User: Hfq, the bacterial RNA chaperone, poses a two-sided problem at this site: its strands and loops expose greasy side chains, yet arginines sit among them. A binder has to cover the oily surface and also find partners for the positive charge. I have an antibody Fv as a starting point.
Target, Hfq from Alphaproteobacteria: MDSHNVQDVFLSHLHTKRTPVTVFLMNGIRLLGTIDSFDKFSLVLRRDRHSQIVYKHTISTIVPLTVVQLFERQGSPQQGRTLSLRS
Starting Fv, VH then VL: VH: EVQLVESGGGLVQPGGSLRLSCAASGFTIGSNYMSWVRQAPGKGLEWVSLIIVYYGLKYYADSVKGRFTISRDNSKNTLYLQMNSLRAEDTAVYYCAREGVLDGYFALDVWGQGTLVTVSS VL: DIQMTQSPSSLSASVGDRVTITCQASQDVGYDLNWYQQKPGKAPKLLIYDASTLYTGVPSRFSGSGSGTDFTFTISSLQPEDIATYYCQQARQIKVTFGQGTKVEIK

The two are predicted to dock like this:
């Protein structure tokens, strides 16, 4: 089954749409910005005045500021589901 | 005209329970981060809890974890704080606040007027 | 947890004076530092976010600067309506923390 990797689909969507996200780190830090680029191990998060690399193994959750529908209807909240990414 | 109005404060004995409400108008809580912040008489501000309302993600200060529960009713545009096993040190004015994202930065940009909770024998 | 320490705890100044309050974080918070004003008997209100950006409607006599662990809040010319307690707050962590507050009074 050569289906989409859920992480890659999610990150690619956020990157392409320039969706603002909050990246929650395992140590409780939260980073807000847009995903400028990413690879297997890291992502580059850009916030107005600067960019920083974030290593995926340090990430607890990535939460978009707006509703994200990966495969269907945009703009409507999905009930009962929390999107969470860990690398 | 964005507004938050807290209610439900009052006098309660130690070990008791109380539920605070925060009615929002001029915006929908469903798209926002919502917080409770308290202030003991003559003291500074202390963060209590946060809910990322759309996702239902909840966070608590260590001092209240296990005793307090943040929740919401999106149809009523209302935030709640259920406070159980209350202690004297929980005596404070409780503020409801919106944590906005301003130019990519978090800040508590809307506050209610507060509601007083007194825990006393 | 990130501890926020303000100095001074209180001050008295004359109308027109320059007032400076400092805030120190126990860990690097980058620019994720906010300032709030709380007038007696009122809820806090946001003055400055992103360490230095004035919130809408805030008079230009208020300013903030700094990054990392050391931050400064300044009122360039104190006015009678500025009698309040001022709080810094880190927004770096989910568990935000406030300084203990600085009470500003008019002589």
What am I working with?

Expert: The site centres on Thr22, Phe24 and Gly28 to Leu32 of the target, with Arg47 beside them and a loop running from Val63 to Val67. Residues are numbered sequentially along each chain. Structures and outcomes alike are computed, not measured: each swap is judged by how a structure prediction model scores the interface. For the starting Fv, the model doesn't settle on a confident way of docking. It serves as the first reference.

User: Take VL first. In CDR-L1, what does aspartate 32 to lysine do?

Expert: Predicted affinity rises by a large margin, and this mutant becomes the reference. The contacts don't explain why. Lysine 32 lies near the target's Arg47, and two positive charges side by side should, if anything, repel. With no reliable docked structure for the start, there is no earlier contact to compare.

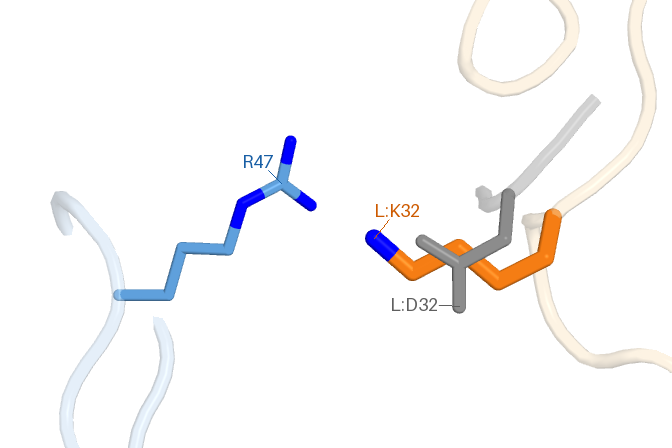
VL aspartate 32 to lysine, with the target's Arg47; the old side chain is gray, the new one orange and the target blue. Only one of the repeated predictions is pictured each time, with dashes for its possible hydrogen bonds; the discussion ignores those that don't recur across predictions.

User: Now CDR-H3 of VH, where leucine 102 lies against the target's Leu65. What about leucine 102 to isoleucine?

Expert: This mutant scores below the reference, so leucine stays. Leucine 102 makes a greasy contact with Leu65, while isoleucine only grazes it. The two side chains are equally oily and equal in size, so the likely problem is shape: isoleucine branches closer to the backbone.

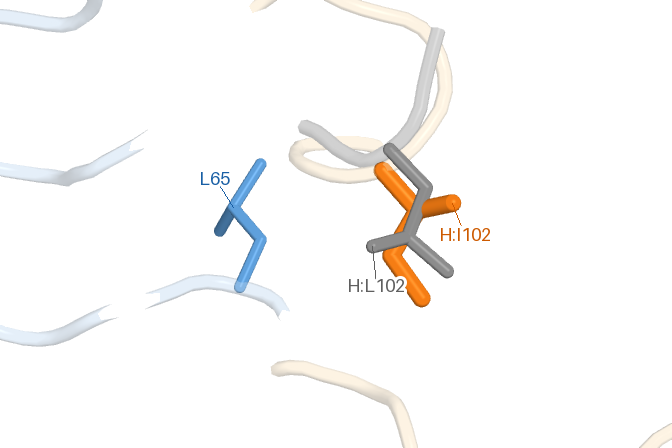
VH leucine 102 to isoleucine, beside the target's Leu65.

User: Next, three swaps together: serine 31 to arginine in CDR-H1 of VH, plus glutamine 93 to valine and isoleucine 94 to threonine in CDR-L3 of VL.

Expert: Predicted affinity is higher, and all three swaps carry forward. Serine 31 has no lasting contact; arginine 31 just brushes Thr66 and Val67. Valine 93 rests on Gly28 and Ile29, where glutamine covers Gly28 and bonds to Arg30 through its backbone. Threonine 94 keeps the backbone pairing with Gly28 but gives up isoleucine's packing against Phe24, Gly28 and Arg30. VL alanine 91 also loses a backbone hydrogen bond to Arg30. Contacts are lost as well as gained, so they don't account for the rise, and no single swap can claim it.

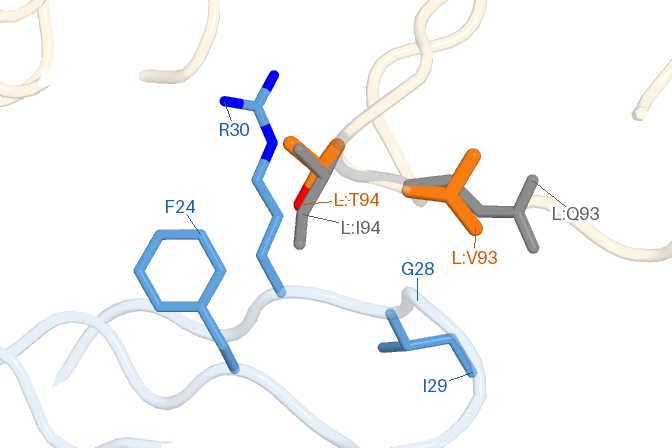
VL glutamine 93 to valine and isoleucine 94 to threonine, near the target's Phe24, Gly28, Ile29 and Arg30, with the old binder laid onto the new model.

User: Back in CDR-H3, what happens with VH glycine 104 to leucine?

Expert: It scores below the reference and is dropped. Glycine 104 offers its backbone to Arg47 in a hydrogen bond, and leucine loses it. The salt bridge between VL aspartate 50 and Arg47 goes too, as does the packing of VH phenylalanine 106 on Leu31. New greasy contacts appear, from leucine 102 to Pro20 and Leu65 and from tyrosine 105 to Leu32, but they don't make up the difference. Perhaps there is simply no room for a bulky side chain beside Arg47.

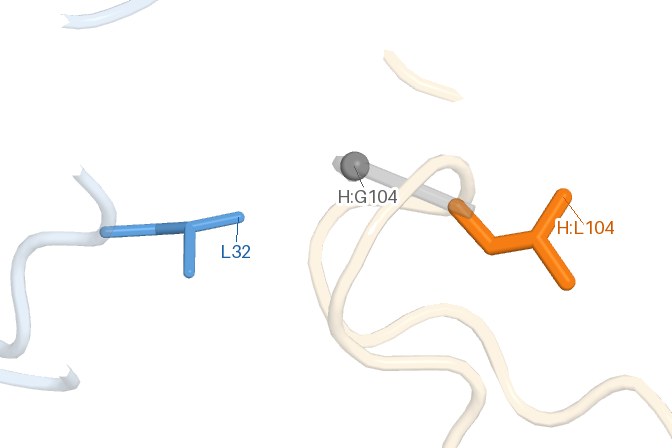
VH glycine 104 to leucine, with the target's Leu32.

User: Phenylalanine 106 of VH, also in CDR-H3, touches Thr22, Arg30, Leu31 and Leu32. What does phenylalanine 106 to tryptophan do?

Expert: Predicted affinity falls, and phenylalanine remains. Tryptophan still covers Thr22 and Arg30 and reaches Phe24, but it leaves Leu31 and Leu32. Tyrosine 33 of VH gains contact with Thr22, and VL alanine 91 gains a backbone bond to Arg30, without rescuing the score. The larger ring system probably fits this spot less well.

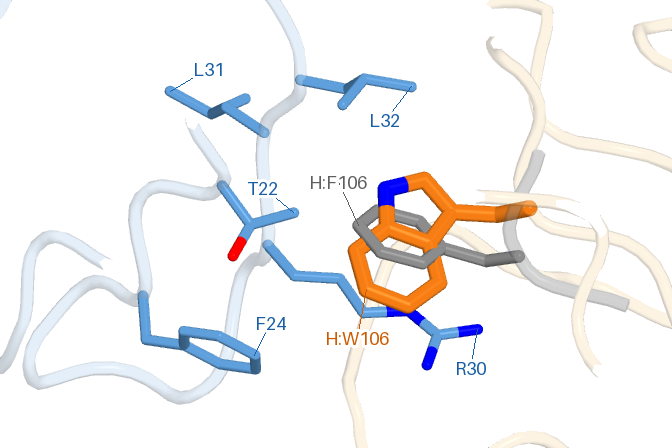
VH phenylalanine 106 to tryptophan, among the target's Thr22, Phe24, Arg30, Leu31 and Leu32.

User: The reference now has arginine at VH 31, in CDR-H1. What about arginine 31 to tryptophan?

Expert: Predicted affinity rises, and tryptophan 31 joins the reference. Where arginine only skims Thr66 and Val67, tryptophan lies firmly on Leu65, Thr66 and Val67. Leucine 102 of VH regains its contact with Leu65, and the side chain of VL threonine 94 bonds to the backbone of Gly28; tyrosine 54 of VH lets go of Val67. A broad aromatic surface plausibly suits this mostly nonpolar loop better than a charged chain does.

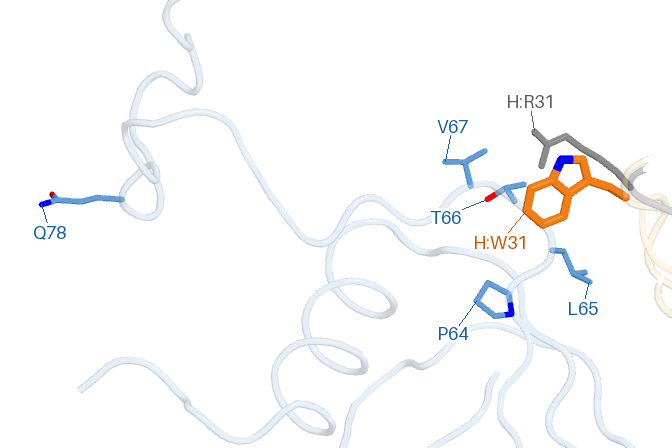
VH arginine 31 to tryptophan, at the target's loop of Pro64, Leu65, Thr66 and Val67, with Gln78 nearby.

User: Three VH swaps on that reference: tryptophan 31 to arginine, valine 101 to isoleucine and glycine 104 to leucine.

Expert: The mutant scores far below the reference, which is unchanged. Arginine 31 holds nothing steadily, and leucine 104 again loses the backbone bond to Arg47. Isoleucine 101 stays on Leu65, much as valine does. Phenylalanine 106 loses Leu31, while new contacts form from tyrosine 54 to Val67, leucine 102 to Pro20 and tyrosine 105 to Arg47. Losing the tryptophan surface and the glycine bond may both matter, but the group can't apportion the damage.

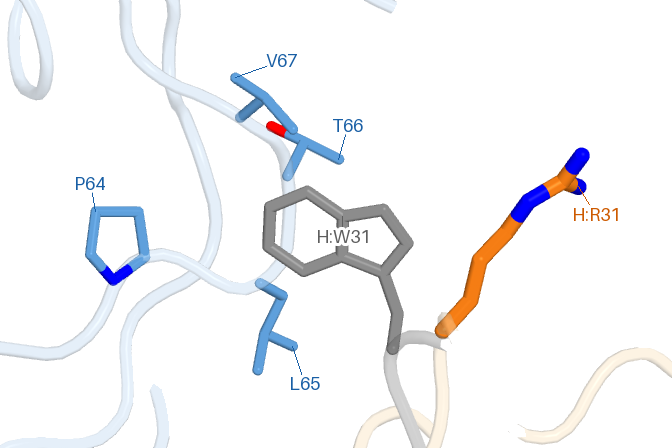
VH tryptophan 31 to arginine, with the target's Pro64, Leu65, Thr66 and Val67.

User: Another trio: valine 101 to leucine and phenylalanine 106 to methionine in CDR-H3 of VH, with alanine 91 to proline in CDR-L3 of VL.

Expert: Predicted affinity is much lower, and none of the three is kept. The contacts don't show why. Leucine 101 keeps Leu65 and adds Leu32. Methionine 106 loses only Thr22, holding Arg30, Leu31 and Leu32. Proline 91 even gains a backbone hydrogen bond to Arg30, which alanine merely brushes, and VL threonine 94 now packs against Arg30. The fault can't be pinned on any one swap.

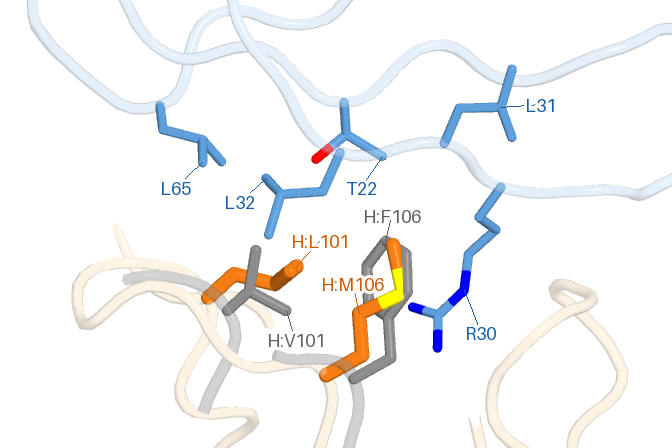
VH valine 101 to leucine and phenylalanine 106 to methionine, near the target's Thr22, Arg30, Leu31, Leu32 and Leu65.

User: And glycine 104 to leucine in VH by itself, now that tryptophan 31 is in place?

Expert: It falls far below the reference in predicted affinity, so glycine stays. The whole binder shifts, and leucine 104 ends up against Arg86. Glycine's backbone bond to Arg47 is gone, along with the VL aspartate 50 salt bridge and phenylalanine 106's contact with Leu31. VL lysine 32 also moves away from Arg47. Leucine 102 makes a backbone bond to Arg47, and tyrosine 54 and valine 101 pick up Val67 and Leu32, yet the score still drops. Added bulk at 104 again looks like the likely trouble.

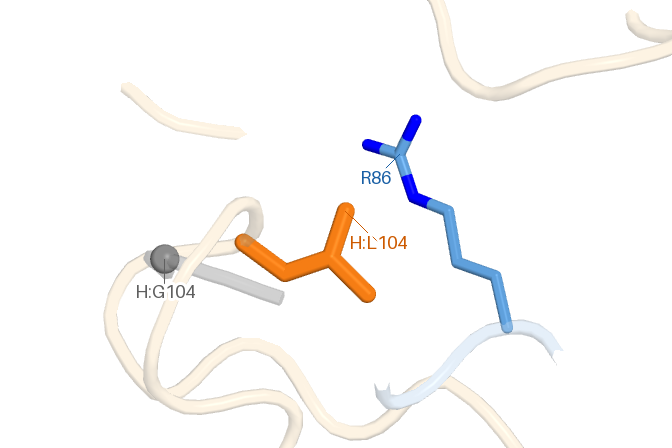
VH glycine 104 to leucine, with the target's Arg86 and the old binder laid onto the new model.

User: Does leucine 102 to isoleucine in VH behave any differently on this reference?

Expert: The direction is the same but the drop is bigger: predicted affinity falls sharply, and leucine is retained. Its packing on Leu65 disappears, and isoleucine finds no lasting contact in its place. As before, side-chain shape is the likeliest reason, since oiliness barely changes.

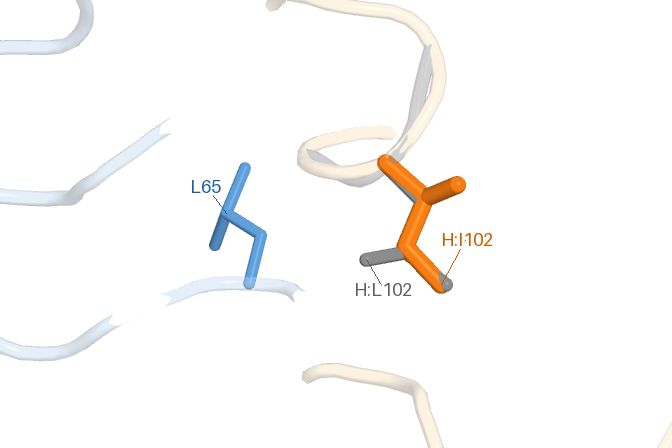
VH leucine 102 to isoleucine, near the target's Leu65, with the old binder laid onto the new model.

User: Three more in VH: tryptophan 31 to arginine, glycine 104 to leucine and tyrosine 105 to arginine.

Expert: This mutant scores far below the reference, which stands. Arginine 31 only grazes Val67 and Ser87, and leucine 104 loses the bond to Arg47 without gaining a contact. Tyrosine 105 lightly touches Leu32 and Arg47; arginine 105 forms a salt bridge with the target's Asp48 but also crowds Arg47 with like charge. Tyrosine 54 gains Val67, and VL alanine 91 gains a backbone bond to Arg30. Repulsion at Arg47 may contribute, though the three swaps can't be separated.

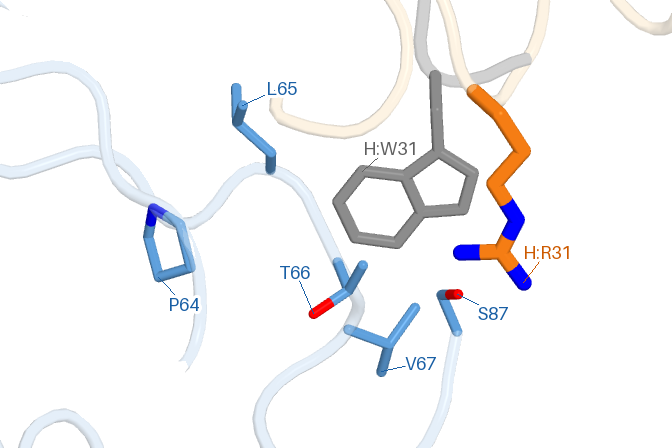
VH tryptophan 31 to arginine, with the target's Pro64, Leu65, Thr66, Val67 and Ser87.

User: Tyrosine 33 in CDR-H1 of VH bonds to Thr22 and rests on Leu65. What about tyrosine 33 to tryptophan?

Expert: Predicted affinity is lower, and tyrosine keeps its place. Tryptophan 33 packs on Thr22 and Phe24, but the hydrogen bond to Thr22 and the contact with Leu65 are lost. Its neighbour, tryptophan 31, comes off Leu65 as well. VL alanine 91 gains a backbone bond to Arg30. Tyrosine's mix of ring and hydroxyl probably suits this half-polar spot better than a larger ring.

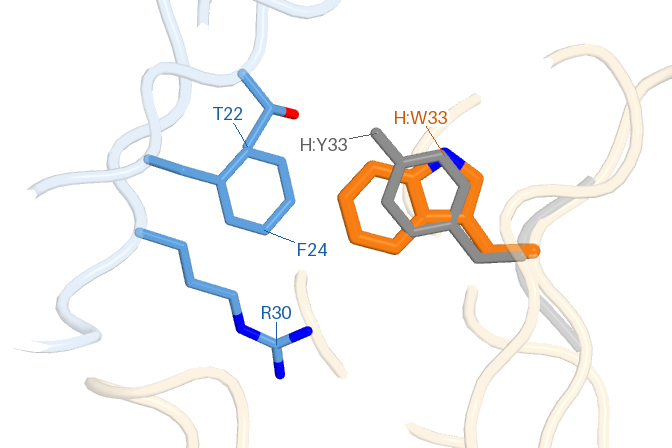
VH tyrosine 33 to tryptophan, near the target's Thr22, Phe24 and Arg30, with the old binder laid onto the new model.

User: Alanine 91 in CDR-L3 of VL sits close to Arg30. Does alanine 91 to glutamate find a charge partner?

Expert: No, and the mutant scores below the reference, so alanine stays. Glutamate has the right charge for Arg30 but only brushes it, as alanine does, and no salt bridge forms in the model. The one recorded loss is leucine 102 of VH leaving Leu65, which explains the fall only in part.

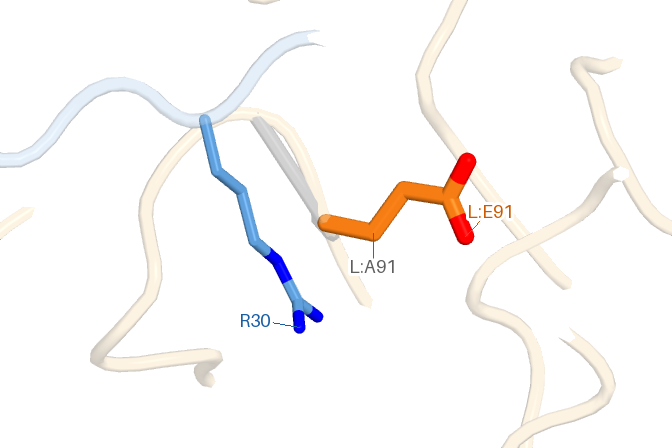
VL alanine 91 to glutamate, beside the target's Arg30.

User: What if VL valine 93, in CDR-L3, goes back to the original residue: valine 93 to glutamine?

Expert: Predicted affinity holds level, and the reference keeps valine. Glutamine leaves Ile29 but still packs on Gly28, and its backbone bonds to Arg30. Alanine 91 adds another backbone bond to Arg30, and threonine 94 touches Phe24 while losing its side-chain bond to Gly28's backbone. Gains and losses seem to cancel.

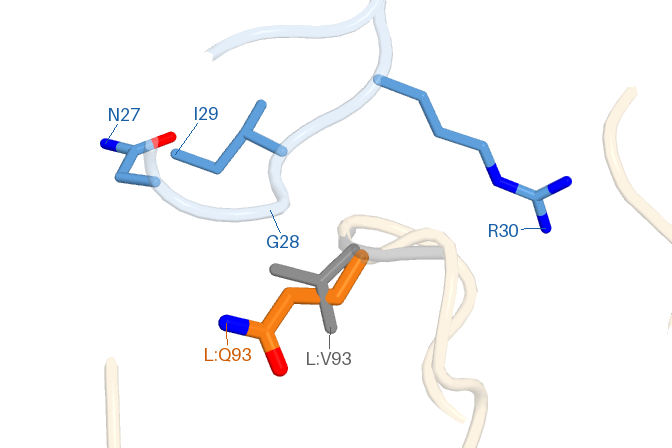
VL valine 93 to glutamine, near the target's Asn27, Gly28, Ile29 and Arg30.

User: Return to CDR-H3 of VH: phenylalanine 106 to lysine?

Expert: Predicted affinity drops steeply, and phenylalanine stays. The model no longer finds a confident way to dock this mutant, so its contacts can't be read. Phenylalanine covers Thr22, Arg30, Leu31 and Leu32; a positive chain is a likely mismatch for both the leucines and the arginine.

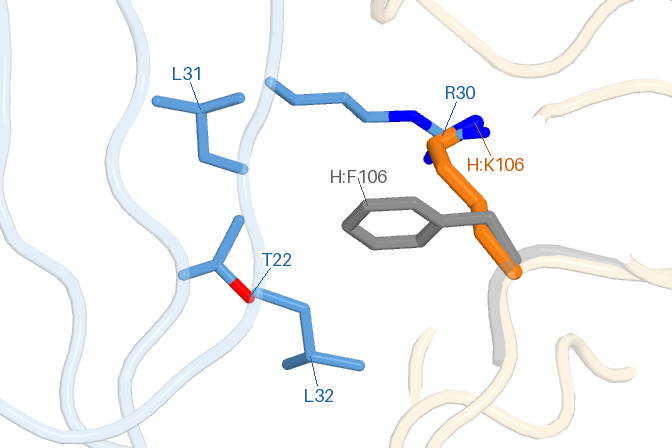
VH phenylalanine 106 to lysine, laid onto the earlier design's model, with the target's Thr22, Arg30, Leu31 and Leu32.

User: Three at once in the same VH loop: valine 101 to isoleucine, leucine 102 to isoleucine and glycine 104 to leucine.

Expert: The mutant lands far below the reference, and all three swaps are discarded. Isoleucine 101 holds Leu65 and adds Leu32, but isoleucine 102 loses Leu65 altogether. Here leucine 104 keeps the backbone bond to Arg47 and packs on Pro20 and Leu32, while tyrosine 54 gains Val67. Even so, the binder shifts as a whole. The loop may not tolerate this much reshaping, though no one swap can be blamed.

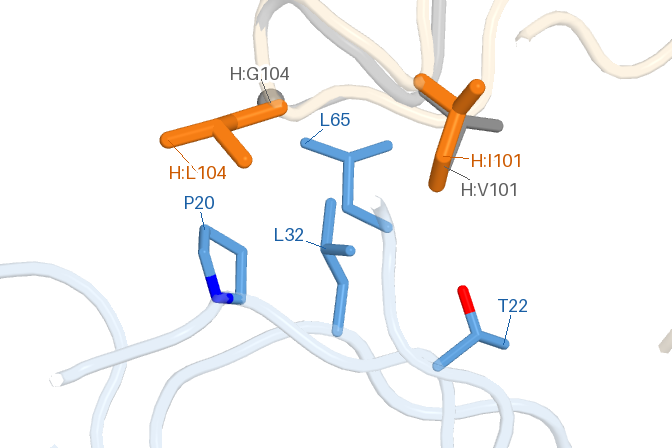
VH valine 101 to isoleucine and glycine 104 to leucine, near the target's Pro20, Thr22, Leu32 and Leu65, with the old binder laid onto the new model.

User: Over in CDR-H2 of VH, tyrosine 59 packs on Phe24. What about tyrosine 59 to isoleucine?

Expert: There is next to no change in predicted affinity, and the reference keeps tyrosine. Isoleucine loses the contact with Phe24 and gains nothing lasting, so that contact apparently counts for little in the score.

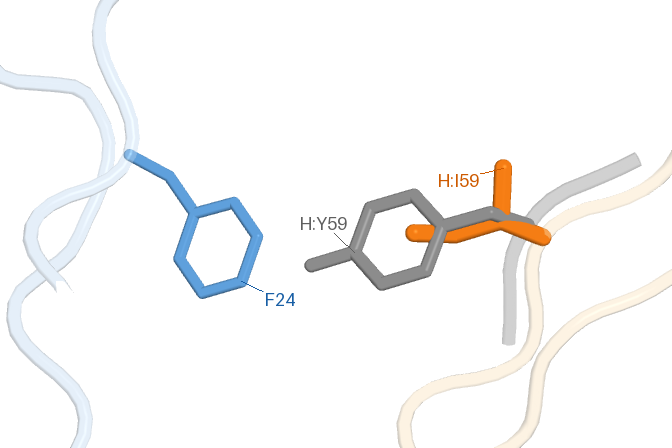
VH tyrosine 59 to isoleucine, with the target's Phe24.

User: One more trio: tryptophan 31 to tyrosine and tyrosine 55 to serine in VH, with arginine 92 to valine in CDR-L3 of VL.

Expert: Predicted affinity falls, and the reference is unchanged. Tyrosine 31 leaves Leu65, Thr66 and Val67 for Gln79. Tyrosine 55, in CDR-H2, packs on Val63 and Pro64 and bonds to Pro64's backbone; serine barely reaches Val63. Valine 92 keeps the backbone pairing with Arg30 but loses the packing on Ile29, and threonine 94's side-chain bond to Gly28 goes too. Smaller side chains probably cover less of the greasy loop, but the shares can't be divided.

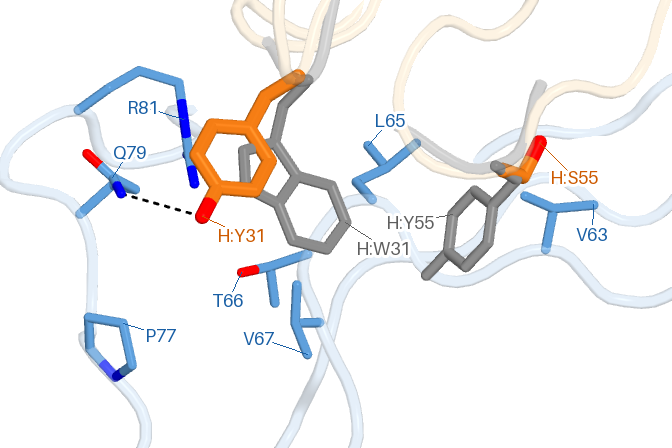
VH tryptophan 31 to tyrosine and tyrosine 55 to serine, near the target's Val63, Leu65, Thr66, Val67, Pro77, Gln79 and Arg81, with the old binder laid onto the new model.

User: Which sequence comes out on top?

Expert: The reference set by arginine 31 to tryptophan is never overtaken. It carries tryptophan 31 in VH and lysine 32, valine 93 and threonine 94 in VL. It scores far above the starting Fv, and its modelled interface is confident, though whether it really binds is unknown.
Best design, VH then VL: VH: EVQLVESGGGLVQPGGSLRLSCAASGFTIGWNYMSWVRQAPGKGLEWVSLIIVYYGLKYYADSVKGRFTISRDNSKNTLYLQMNSLRAEDTAVYYCAREGVLDGYFALDVWGQGTLVTVSS VL: DIQMTQSPSSLSASVGDRVTITCQASQDVGYKLNWYQQKPGKAPKLLIYDASTLYTGVPSRFSGSGSGTDFTFTISSLQPEDIATYYCQQARVTKVTFGQGTKVEIK

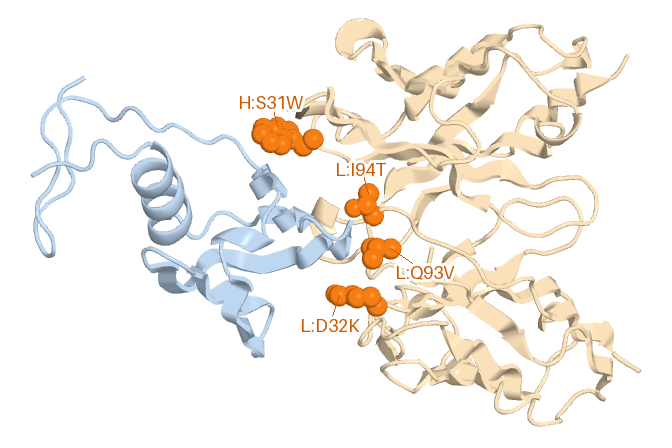
The whole complex, target in pale blue and binder in pale orange, with the side chains that differ from the start as orange spheres.

User: So what does this target want from a binder?

Expert: The predictions favor an oily, well-shaped VH surface with polar anchors around the arginines. At VH 31, tryptophan beats arginine in a direct comparison, covering Leu65 to Val67; tyrosine there is tried only in a losing group. At 102, leucine is favored over isoleucine on two references. At 106, phenylalanine scores above tryptophan and lysine, while methionine fails only in company. At 33, tyrosine is favored over tryptophan.

For Arg47, keep glycine at VH 104: leucine lowers the score twice alone and appears in three losing groups. VL aspartate 50 forms a salt bridge with Arg47, and VH glutamate 99 forms one with Arg30; both look worth keeping, though neither is tested. More negative charge isn't automatically better, since glutamate at VL 91 scores lower than alanine. Lysine at VL 32 is strongly favored over aspartate for reasons the contacts don't reveal, so it is no licence to add positive charge elsewhere.

Some positions are forgiving: VL 93 accepts valine or glutamine, and VH 59 accepts tyrosine or isoleucine. Others stay open, because VH 55 and 101 and VL 92 and 94 change only alongside other swaps. What to avoid, on these predictions, is bulk at 104, a reshaped side chain at 102 and a charged one at 106.